Editing a minibinder against the transcriptional regulator MntR

The target is MntR, a bacterial transcriptional regulator, and the sequence used here may be a single domain of it. The site lies on its helices and mixes nonpolar patches with polar side chains. The binder is a three-helix protein of 66 residues.

Target sequence: MGKALTSAMEDYLELIVKLKQENKVVRVRDIANGMQVKMPSVTSMLNTLAKKELINHERYDYVELTSLGLRQAQKAVHKHMVLYNFLKNVLKVNAKQANAEACRMEHAVSSATLKKLMEFIGLIEACPKGSFDFWGYFKTHCQQGVSREECVEHLKDSLDQFFSKKKGTLGGKGADKKMSRDKKG

Starting binder: MLTREEKEEKFYKAMIRVQLRGMKDGDGILKVDQEGFEAFKEIFPDDADLSEDEFYEARQDFLYDN

Predicted starting complex, target first:
């Protein structure tokens, strides 16, 4: 049952969960303010979402997500996060612009593309250990006259190391153990 | 004792919280995924011996379900 939500439905679910993080109660007027639309438009969309069993909407002000609504909201937040992370942490777009552009992009990008993008970001994040400065890496190598093929070889080696070391342990060393004492025979 | 559905709701709420906080704090994808895995193990202790790789593979299939 993998039916896609409309862009507007995803925006509403995403806003509802953000408001829920900030408040114990999500009210129709809070949604109207966040979407910058009139209350009747919000009520109409909430009725649609309730009909799709994504929310429980009682009369008089309250909005709560169902289990299905929570799952769909989580997917929407995940799409936003992947695009935001790419724009901000990989491309170094400032946070405000990255958030605005992620919001626009998330409705145009397929799930298959998002999966590939997330895998790419994860590989860059691991390479070199603990560094997210992809552009700094390229600038340094390009300024030093390193060939594109050499840069690709380095990334390939980091990818291989990443896949072989997914146990969650530090990449560092354990206890600082001295060599075994010398043995004089 | 929570039902399976109640545990799933708790997990989705935890994932949303971790993802929103990660964006606010500037955390990378891998750190957010690790925090999600820790929340999963707390909520589903019977599955706590699932490896980190197995969790990430299952999550990828679930999120991008195809």
């Amino acid at each position: 049952m993998g039916k896609a939500l409309t862009s507007a439905m995803e925006d509403y679910l995403e806003l509802i969960v953000k408001l829920k993080q900030e408040n114990k109660v999500v009210r129709v007027r809070d949604i109207a303010n966040g979407m910058q639309v009139k209350m009747p438009s919000v009520t109409s969309m909430l009725n649609t979402l309730a009909k799709k069993e994504l929310i429980n909407h009682e009369r008089y002000d309250y909005v709560e997500l169902t289990s299905l609504g929570l799952r769909q909201a989580q997917k929407a937040v995940h799409k936003h996060m992947v695009l935001y992370n790419f724009l901000k942490n990989v491309l170094k777009v400032n946070a405000k612009q990255a958030n605005a552009e992620a919001c626009r992009m998330e409705h145009a990008v397929s799930s298959a593309t998002l999966k590939k993008l997330m895998e790419f970001i994860g590989l860059i994040e691991a390479c070199p250990k603990g560094s997210f400065d992809f552009w700094g890496y390229f600038k340094t190598h390009c300024q030093q006259g390193v060939s594109r093929e050499e840069c690709v070889e380095h990334l390939k080696d980091s990818l291989d190391q990443f896949f072989s070391k997914k146990k969650g342990t530090l990449g560092g060393k354990g206890a600082d153990k001295k060599m075994s004492r010398d043995k004089k025979g | 004792m929570l039902t399976r559905e109640e545990k799933e709701e708790k997990f989705y709420k935890a994932m949303i919280r971790v993802q929103l906080r990660g964006m606010k704090d500037g955390d990378g994808i891998l750190k957010v995924d690790q925090e999600g895995f820790e929340a999963f193990k707390e909520i589903f202790p019977d599955d706590a011996d699932l490896s980190e790789d197995e969790f990430y593979e299952a999550r990828q299939d679930f999120l991008y379900d195809n």

At the start, the binder's first helix runs along the target from Ser67 and Leu70, past Gln74, to Met81 and Tyr84. Its second helix meets the target around Met118, Ile121 and Glu125, and its third reaches target His78, Ser111 and Lys115.

All structures and binding effects here come from computation, not measurement. Each step edits the parent sequence, meaning the best binder so far, and is judged against it.

1. Glutamine 19 to asparagine, glycine 26 to glutamate and aspartate 61 to glutamate, applied together, yield a binder predicted to be far looser. In the parent sequence, Gln19 on the first helix hydrogen bonds to target Gln74 and rests against Val77, His78 and Met81, while the other two positions contribute little contact. Asparagine may be too short to reach, but the variant has no reliable placement and the edits cannot be separated. All are dropped.

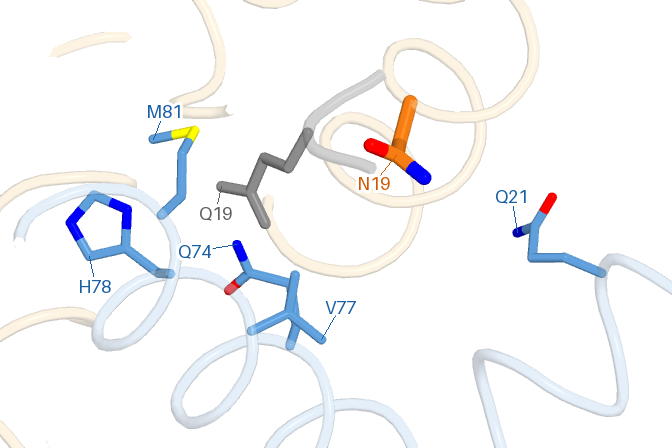
Glutamine 19 to asparagine is overlaid on the parent pose near target Gln74, His78 and Met81, with the old side chain gray, the new one orange and target residues blue. Only one of the repeated predictions is pictured each time, with dashes for its possible hydrogen bonds; a bond that most other predictions lack is treated as absent in the text.

2. Where tyrosine 12 to lysine and arginine 17 to methionine are made in the first helix, predicted affinity falls sharply. Binder Tyr12 lies against target Leu70 and Arg71, whereas binder Arg17 only grazes target Gln21. No dependable complex emerges, possibly because lysine removes a ring and brings positive charge near the target's arginine. The parent sequence stands.

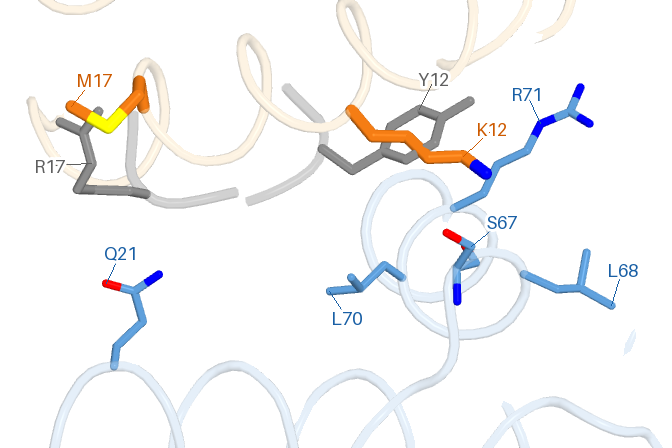
Tyrosine 12 to lysine and arginine 17 to methionine are overlaid on the parent pose near target Gln21, Leu70 and Arg71.

3. Methionine 23 to tyrosine with phenylalanine 62 to tyrosine is expected to impair binding severely. Binder Met23, on the first helix, nestles among target His80, Met81 and Tyr84, and binder Phe62, on the third, skims target Arg71 and Lys75. A rigid ring may not fit where flexible methionine does, though the variant's position is too uncertain to tell. Neither edit is kept.

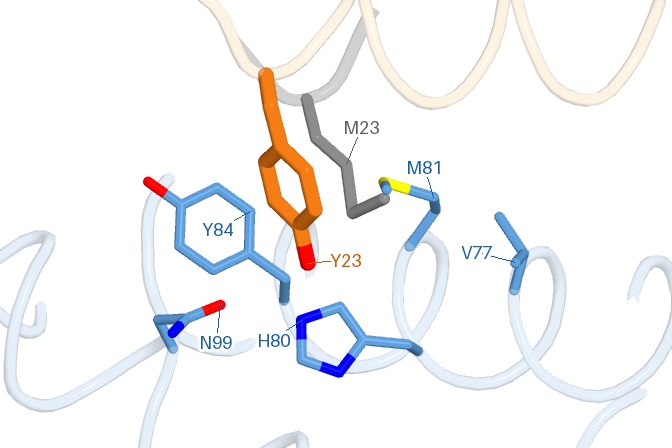
Methionine 23 to tyrosine is shown with target His80, Met81 and Tyr84.

4. Glutamate 9 to lysine and isoleucine 29 to tyrosine yield a much looser binder in the prediction. Binder Glu9, on the first helix, hydrogen bonds to target Ser67 and touches Leu70. Binder Ile29, on the second, sits among target Met81, Val82, Asn85, Met118 and Ile121. Crowding of that largely nonpolar pocket or the charge reversal could be responsible, and there is no trustworthy pose to decide between them. Both edits are discarded.

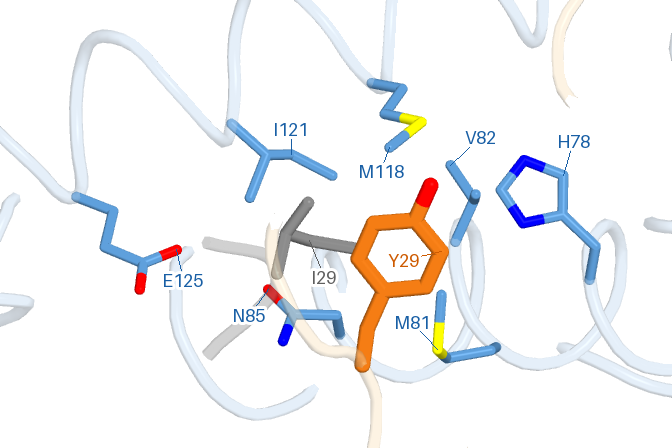
Isoleucine 29 to tyrosine is overlaid on the parent pose among target Met81, Val82, Met118 and Ile121.

5. Where glutamate 5 to serine is made, computed affinity is essentially preserved. Binder Glu5, early in the first helix, hydrogen bonds to target Ser67, which the shorter serine hardly reaches. The bond seems to be worth little, as is common where water competes for polar groups. With no gain, the parent sequence stays.

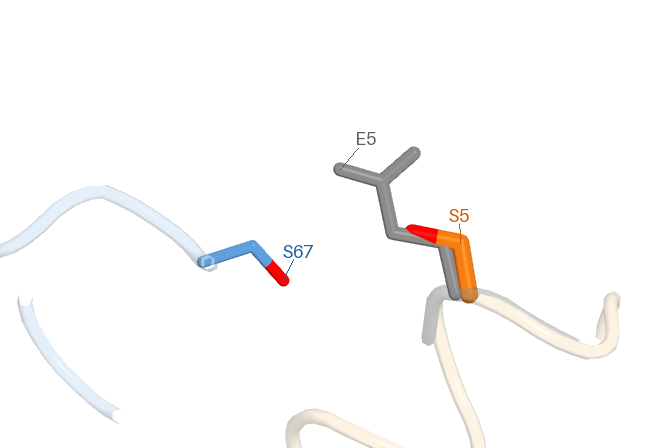
Glutamate 5 to serine is shown beside target Ser67.

6. Methionine 23 to arginine is predicted to impair binding greatly. The methionine's fit against target His80, Met81 and Tyr84 gives way to a complex that cannot be placed reliably. This lone edit shows that the position matters, presumably because a long, charged side chain suits these aromatic and sulfur-bearing neighbours poorly. Methionine is retained.

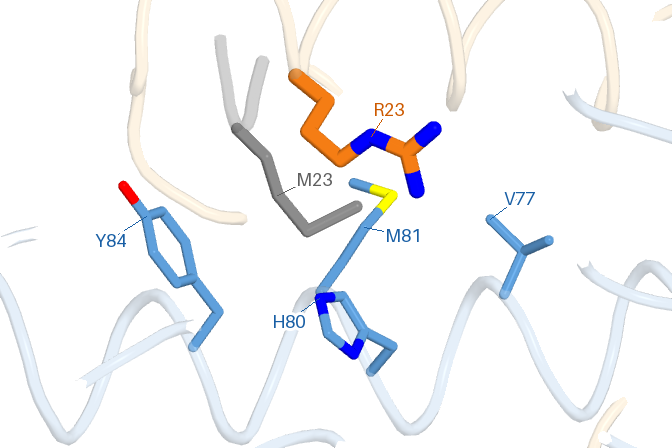
Methionine 23 to arginine is shown with target Val77, His80, Met81 and Tyr84.

7. Glutamate 9 to tryptophan and aspartate 53 to phenylalanine, applied to this binder, yield far looser modelled binding. Tryptophan puts a bulky ring where binder Glu9 bonds to target Ser67. Binder Asp53, on the third helix, has no lasting target contact, so phenylalanine there may simply expose a greasy surface. Without a credible pose, the cause stays open, and the pair is dropped.

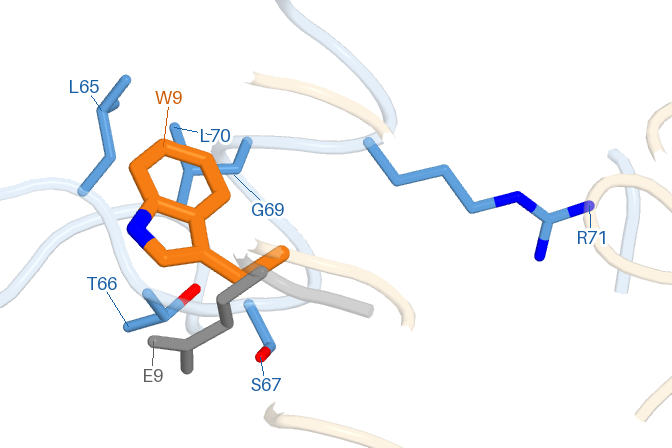
Glutamate 9 to tryptophan is overlaid on the parent pose near target Ser67, Leu70 and Arg71.

8. Where glutamine 19 to glutamate is made, predicted affinity climbs. Binder Glu19 keeps the hydrogen bond to target Gln74 and adds one to His78, still touching His78 and Met81 but no longer Val77. Elsewhere, binder Phe62 settles against target Lys75, and binder Ile29 loses contact with target Val82. Unlike asparagine, glutamate keeps glutamine's reach, and its carboxylate is plausibly a better partner for histidine. This variant becomes the parent sequence.

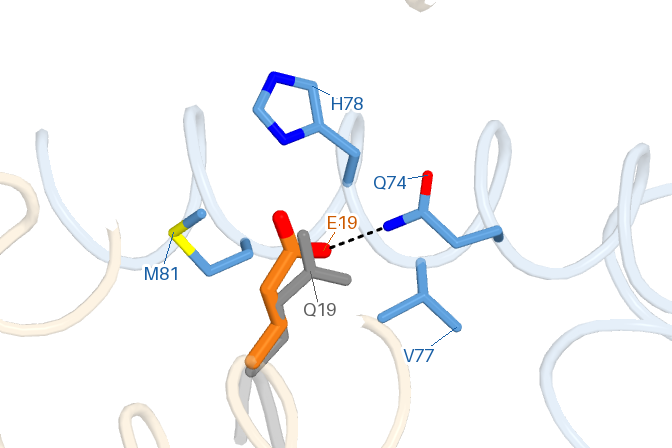
Glutamine 19 to glutamate is shown with target Gln74, Val77, His78 and Met81.

9. Isoleucine 16 to alanine, glycine 26 to proline and valine 32 to tyrosine are together expected to impair binding badly. Binder Ile16, midway along the first helix, covers target Val17, Ala73 and Gln74, while binder Gly26 and Val32 only brush the target. Alanine may leave a gap, proline may strain the loop, and tyrosine may crowd the second helix. No reliable structure distinguishes these ideas, and none of the edits is kept.

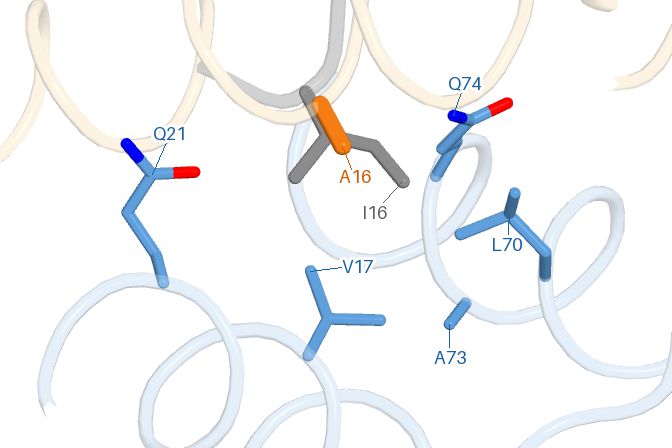
Isoleucine 16 to alanine is shown with target Val17, Ala73 and Gln74.

10. Glutamate 9 to arginine, methionine 23 to arginine and tyrosine 64 to leucine yield a binder computed to be much looser. Binder Tyr64, on the third helix, hydrogen bonds to target His78 and lies against Ser111, Leu114 and Lys115. A leucine side chain cannot make that bond. However, arginine at binder position 23 was damaging alone, so this variant, which has no convincing pose, says little about the other edits. The parent sequence is unchanged.

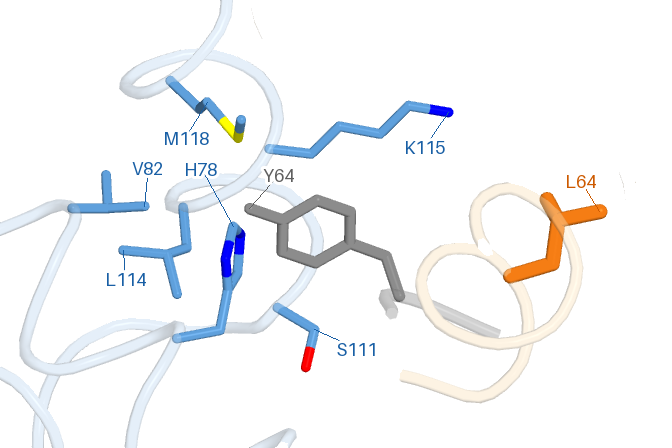
Tyrosine 64 to leucine is overlaid on the parent pose near target His78, Ser111, Leu114 and Lys115.

11. Where aspartate 33 to proline, tyrosine 56 to aspartate and arginine 59 to leucine are made, modelled affinity drops steeply. The original residues, on the second and third helices, touch the target only lightly, and their replacements make no lasting contact. Yet the binder shifts, losing backbone hydrogen bonds to target Asn85 and from its Ile29 to target Glu125, along with contact at target Gly122, while gaining a bond to target Asn89. The edits may disturb how the helices are held together, and they are dropped.

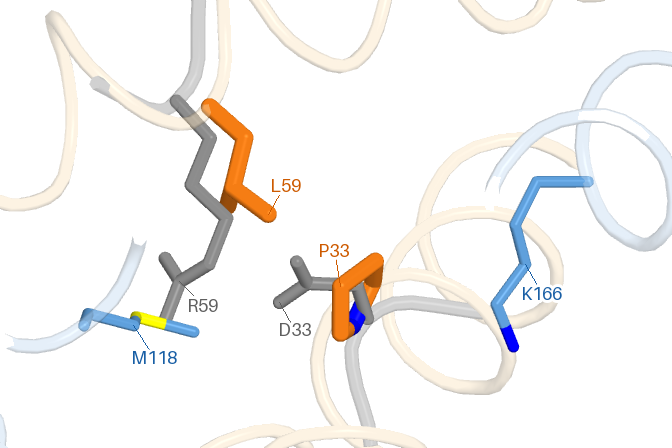
Arginine 59 to leucine and aspartate 33 to proline are shown with target Met118 and Lys166, with the old binder overlaid on the new pose.

12. Leucine 20 to methionine with isoleucine 29 to histidine is predicted to impair binding. On the first helix, binder Met20 keeps contact with target Val77 and trades Gln21 for Lys18. Binder His29 occupies much the same pocket as isoleucine, but the binder loses its backbone bond to target Asn85 and contacts with target Gly122 and Ser111. Together with step 4, this suggests that polar rings suit the pocket poorly, although neither step isolates the position. The parent sequence remains.

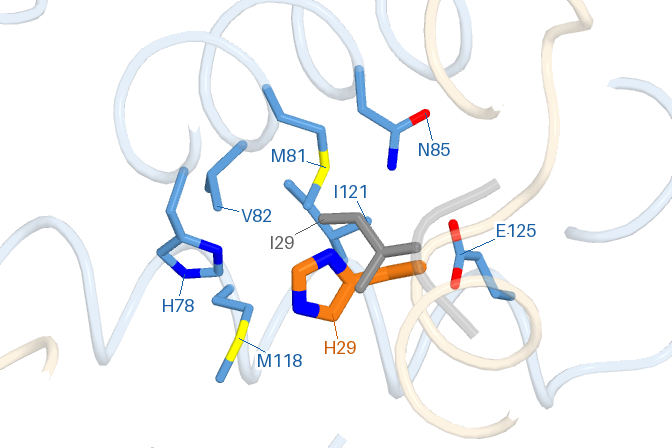
Isoleucine 29 to histidine is shown among target Met81, Val82, Asn85, Met118 and Ile121.

13. Tyrosine 12 to phenylalanine and asparagine 66 to aspartate, applied to this binder, yield tighter predicted binding. Binder Phe12 still lies against target Leu70 and Arg71 and now reaches Gln74, which gains a backbone hydrogen bond with binder Ile16 and loses contact with binder Met15. The binder's terminal Asp66, like the asparagine, only grazes target Ser111. The ring may seat better without its hydroxyl, or the added negative charge may help. Both edits enter the parent sequence.

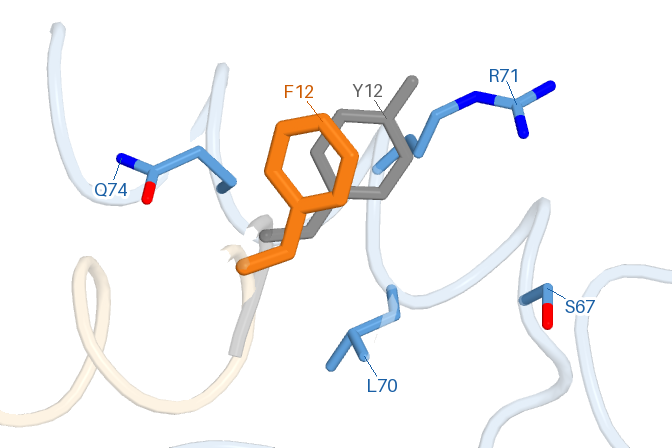
Tyrosine 12 to phenylalanine is shown with target Leu70, Arg71 and Gln74.

14. Where methionine 23 to leucine is made, computed affinity slips. Leucine touches the same target residues, His80, Met81 and Tyr84, and binder Val32 even gains contact with target Met81, so the contacts do not explain the loss. A preference for a slender, flexible, uncharged side chain would fit the leucine, arginine and tyrosine results alike. Methionine stays.

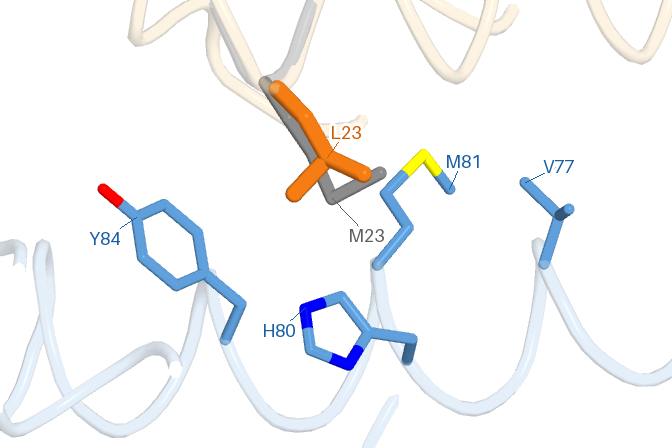
Methionine 23 to leucine is shown with target His80, Met81 and Tyr84.

15. Aspartate 47 to glutamate with arginine 59 to methionine is expected to impair binding heavily. In the current parent sequence, Arg59 hydrogen bonds to target Gln74, while the loop residue Asp47 has no regular target contact. Methionine loses that bond and the binder moves, giving up contacts with target Ala73, Lys75 and Asn85. The arginine may help hold the pose, which also shifts in step 11. The pair is not adopted.

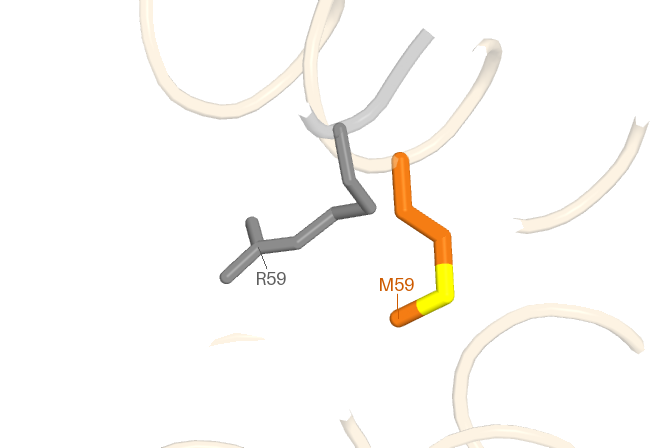
Arginine 59 to methionine is shown with the old binder overlaid on the new pose and no target residue near enough to draw.

16. Lysine 13 to glutamate, aspartate 47 to glutamate and leucine 50 to isoleucine yield a binder predicted to be tighter. Binder position 13, on the first helix, touches target Leu70 before and after, and neither loop position makes lasting contact. Binder Glu8 gains a salt bridge with target Arg71, and target Gln74 regains binder Met15 while losing its backbone bond with binder Ile16. A more negative helix may suit this stretch of the target, but no edit is isolated. Because binder Glu47 is tolerated here, losing the arginine is the likelier cause in step 15. All three edits are kept.

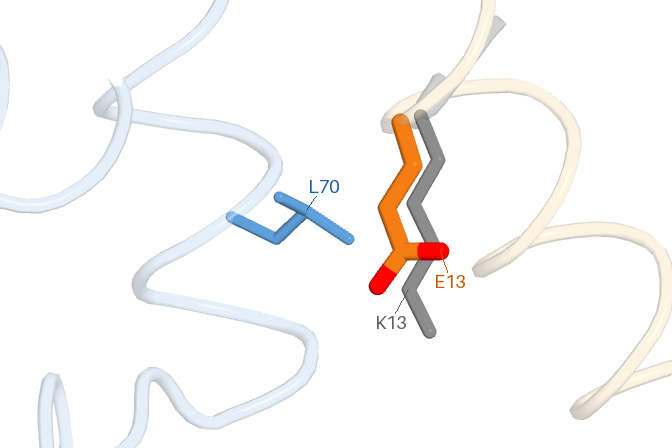
Lysine 13 to glutamate is shown beside target Leu70.

The best design comes from step 16 and is predicted to bind far better than the start. It carries the new residues Phe12, Glu13, Glu19, Glu47, Ile50 and Asp66.

Final binder: MLTREEKEEKFFEAMIRVELRGMKDGDGILKVDQEGFEAFKEIFPDEADISEDEFYEARQDFLYDD

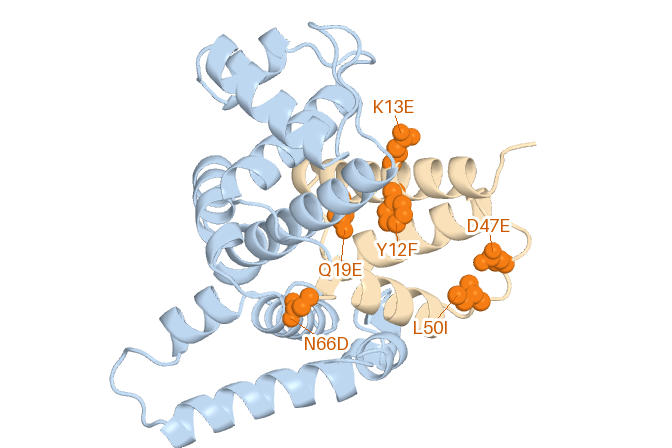
The whole final complex is shown with the target pale blue, the binder pale orange and the side chains that differ from the start as orange spheres.

The predictions favor a polar centre flanked by closely fitted nonpolar side chains. The clearest evidence is for glutamate at binder position 19, bridging target Gln74 and His78, and methionine at binder position 23, against target His80, Met81 and Tyr84. Combined edits suggest, less firmly, that the binder should have phenylalanine at 12, isoleucine at 16 and 29, arginine at 59 to reach target Gln74, and acidic residues early in the first helix, near target Ser67 and Arg71. Binder Leu30 and Tyr64 also carry the modelled interface, though neither is tested alone.

The predictions disfavor a charged or branched replacement at binder position 23. They also caution against polar rings at 29, shorter side chains at 16 or 19, and loss of the arginine at 59, a residue that may matter even when its contact with the target looks slight.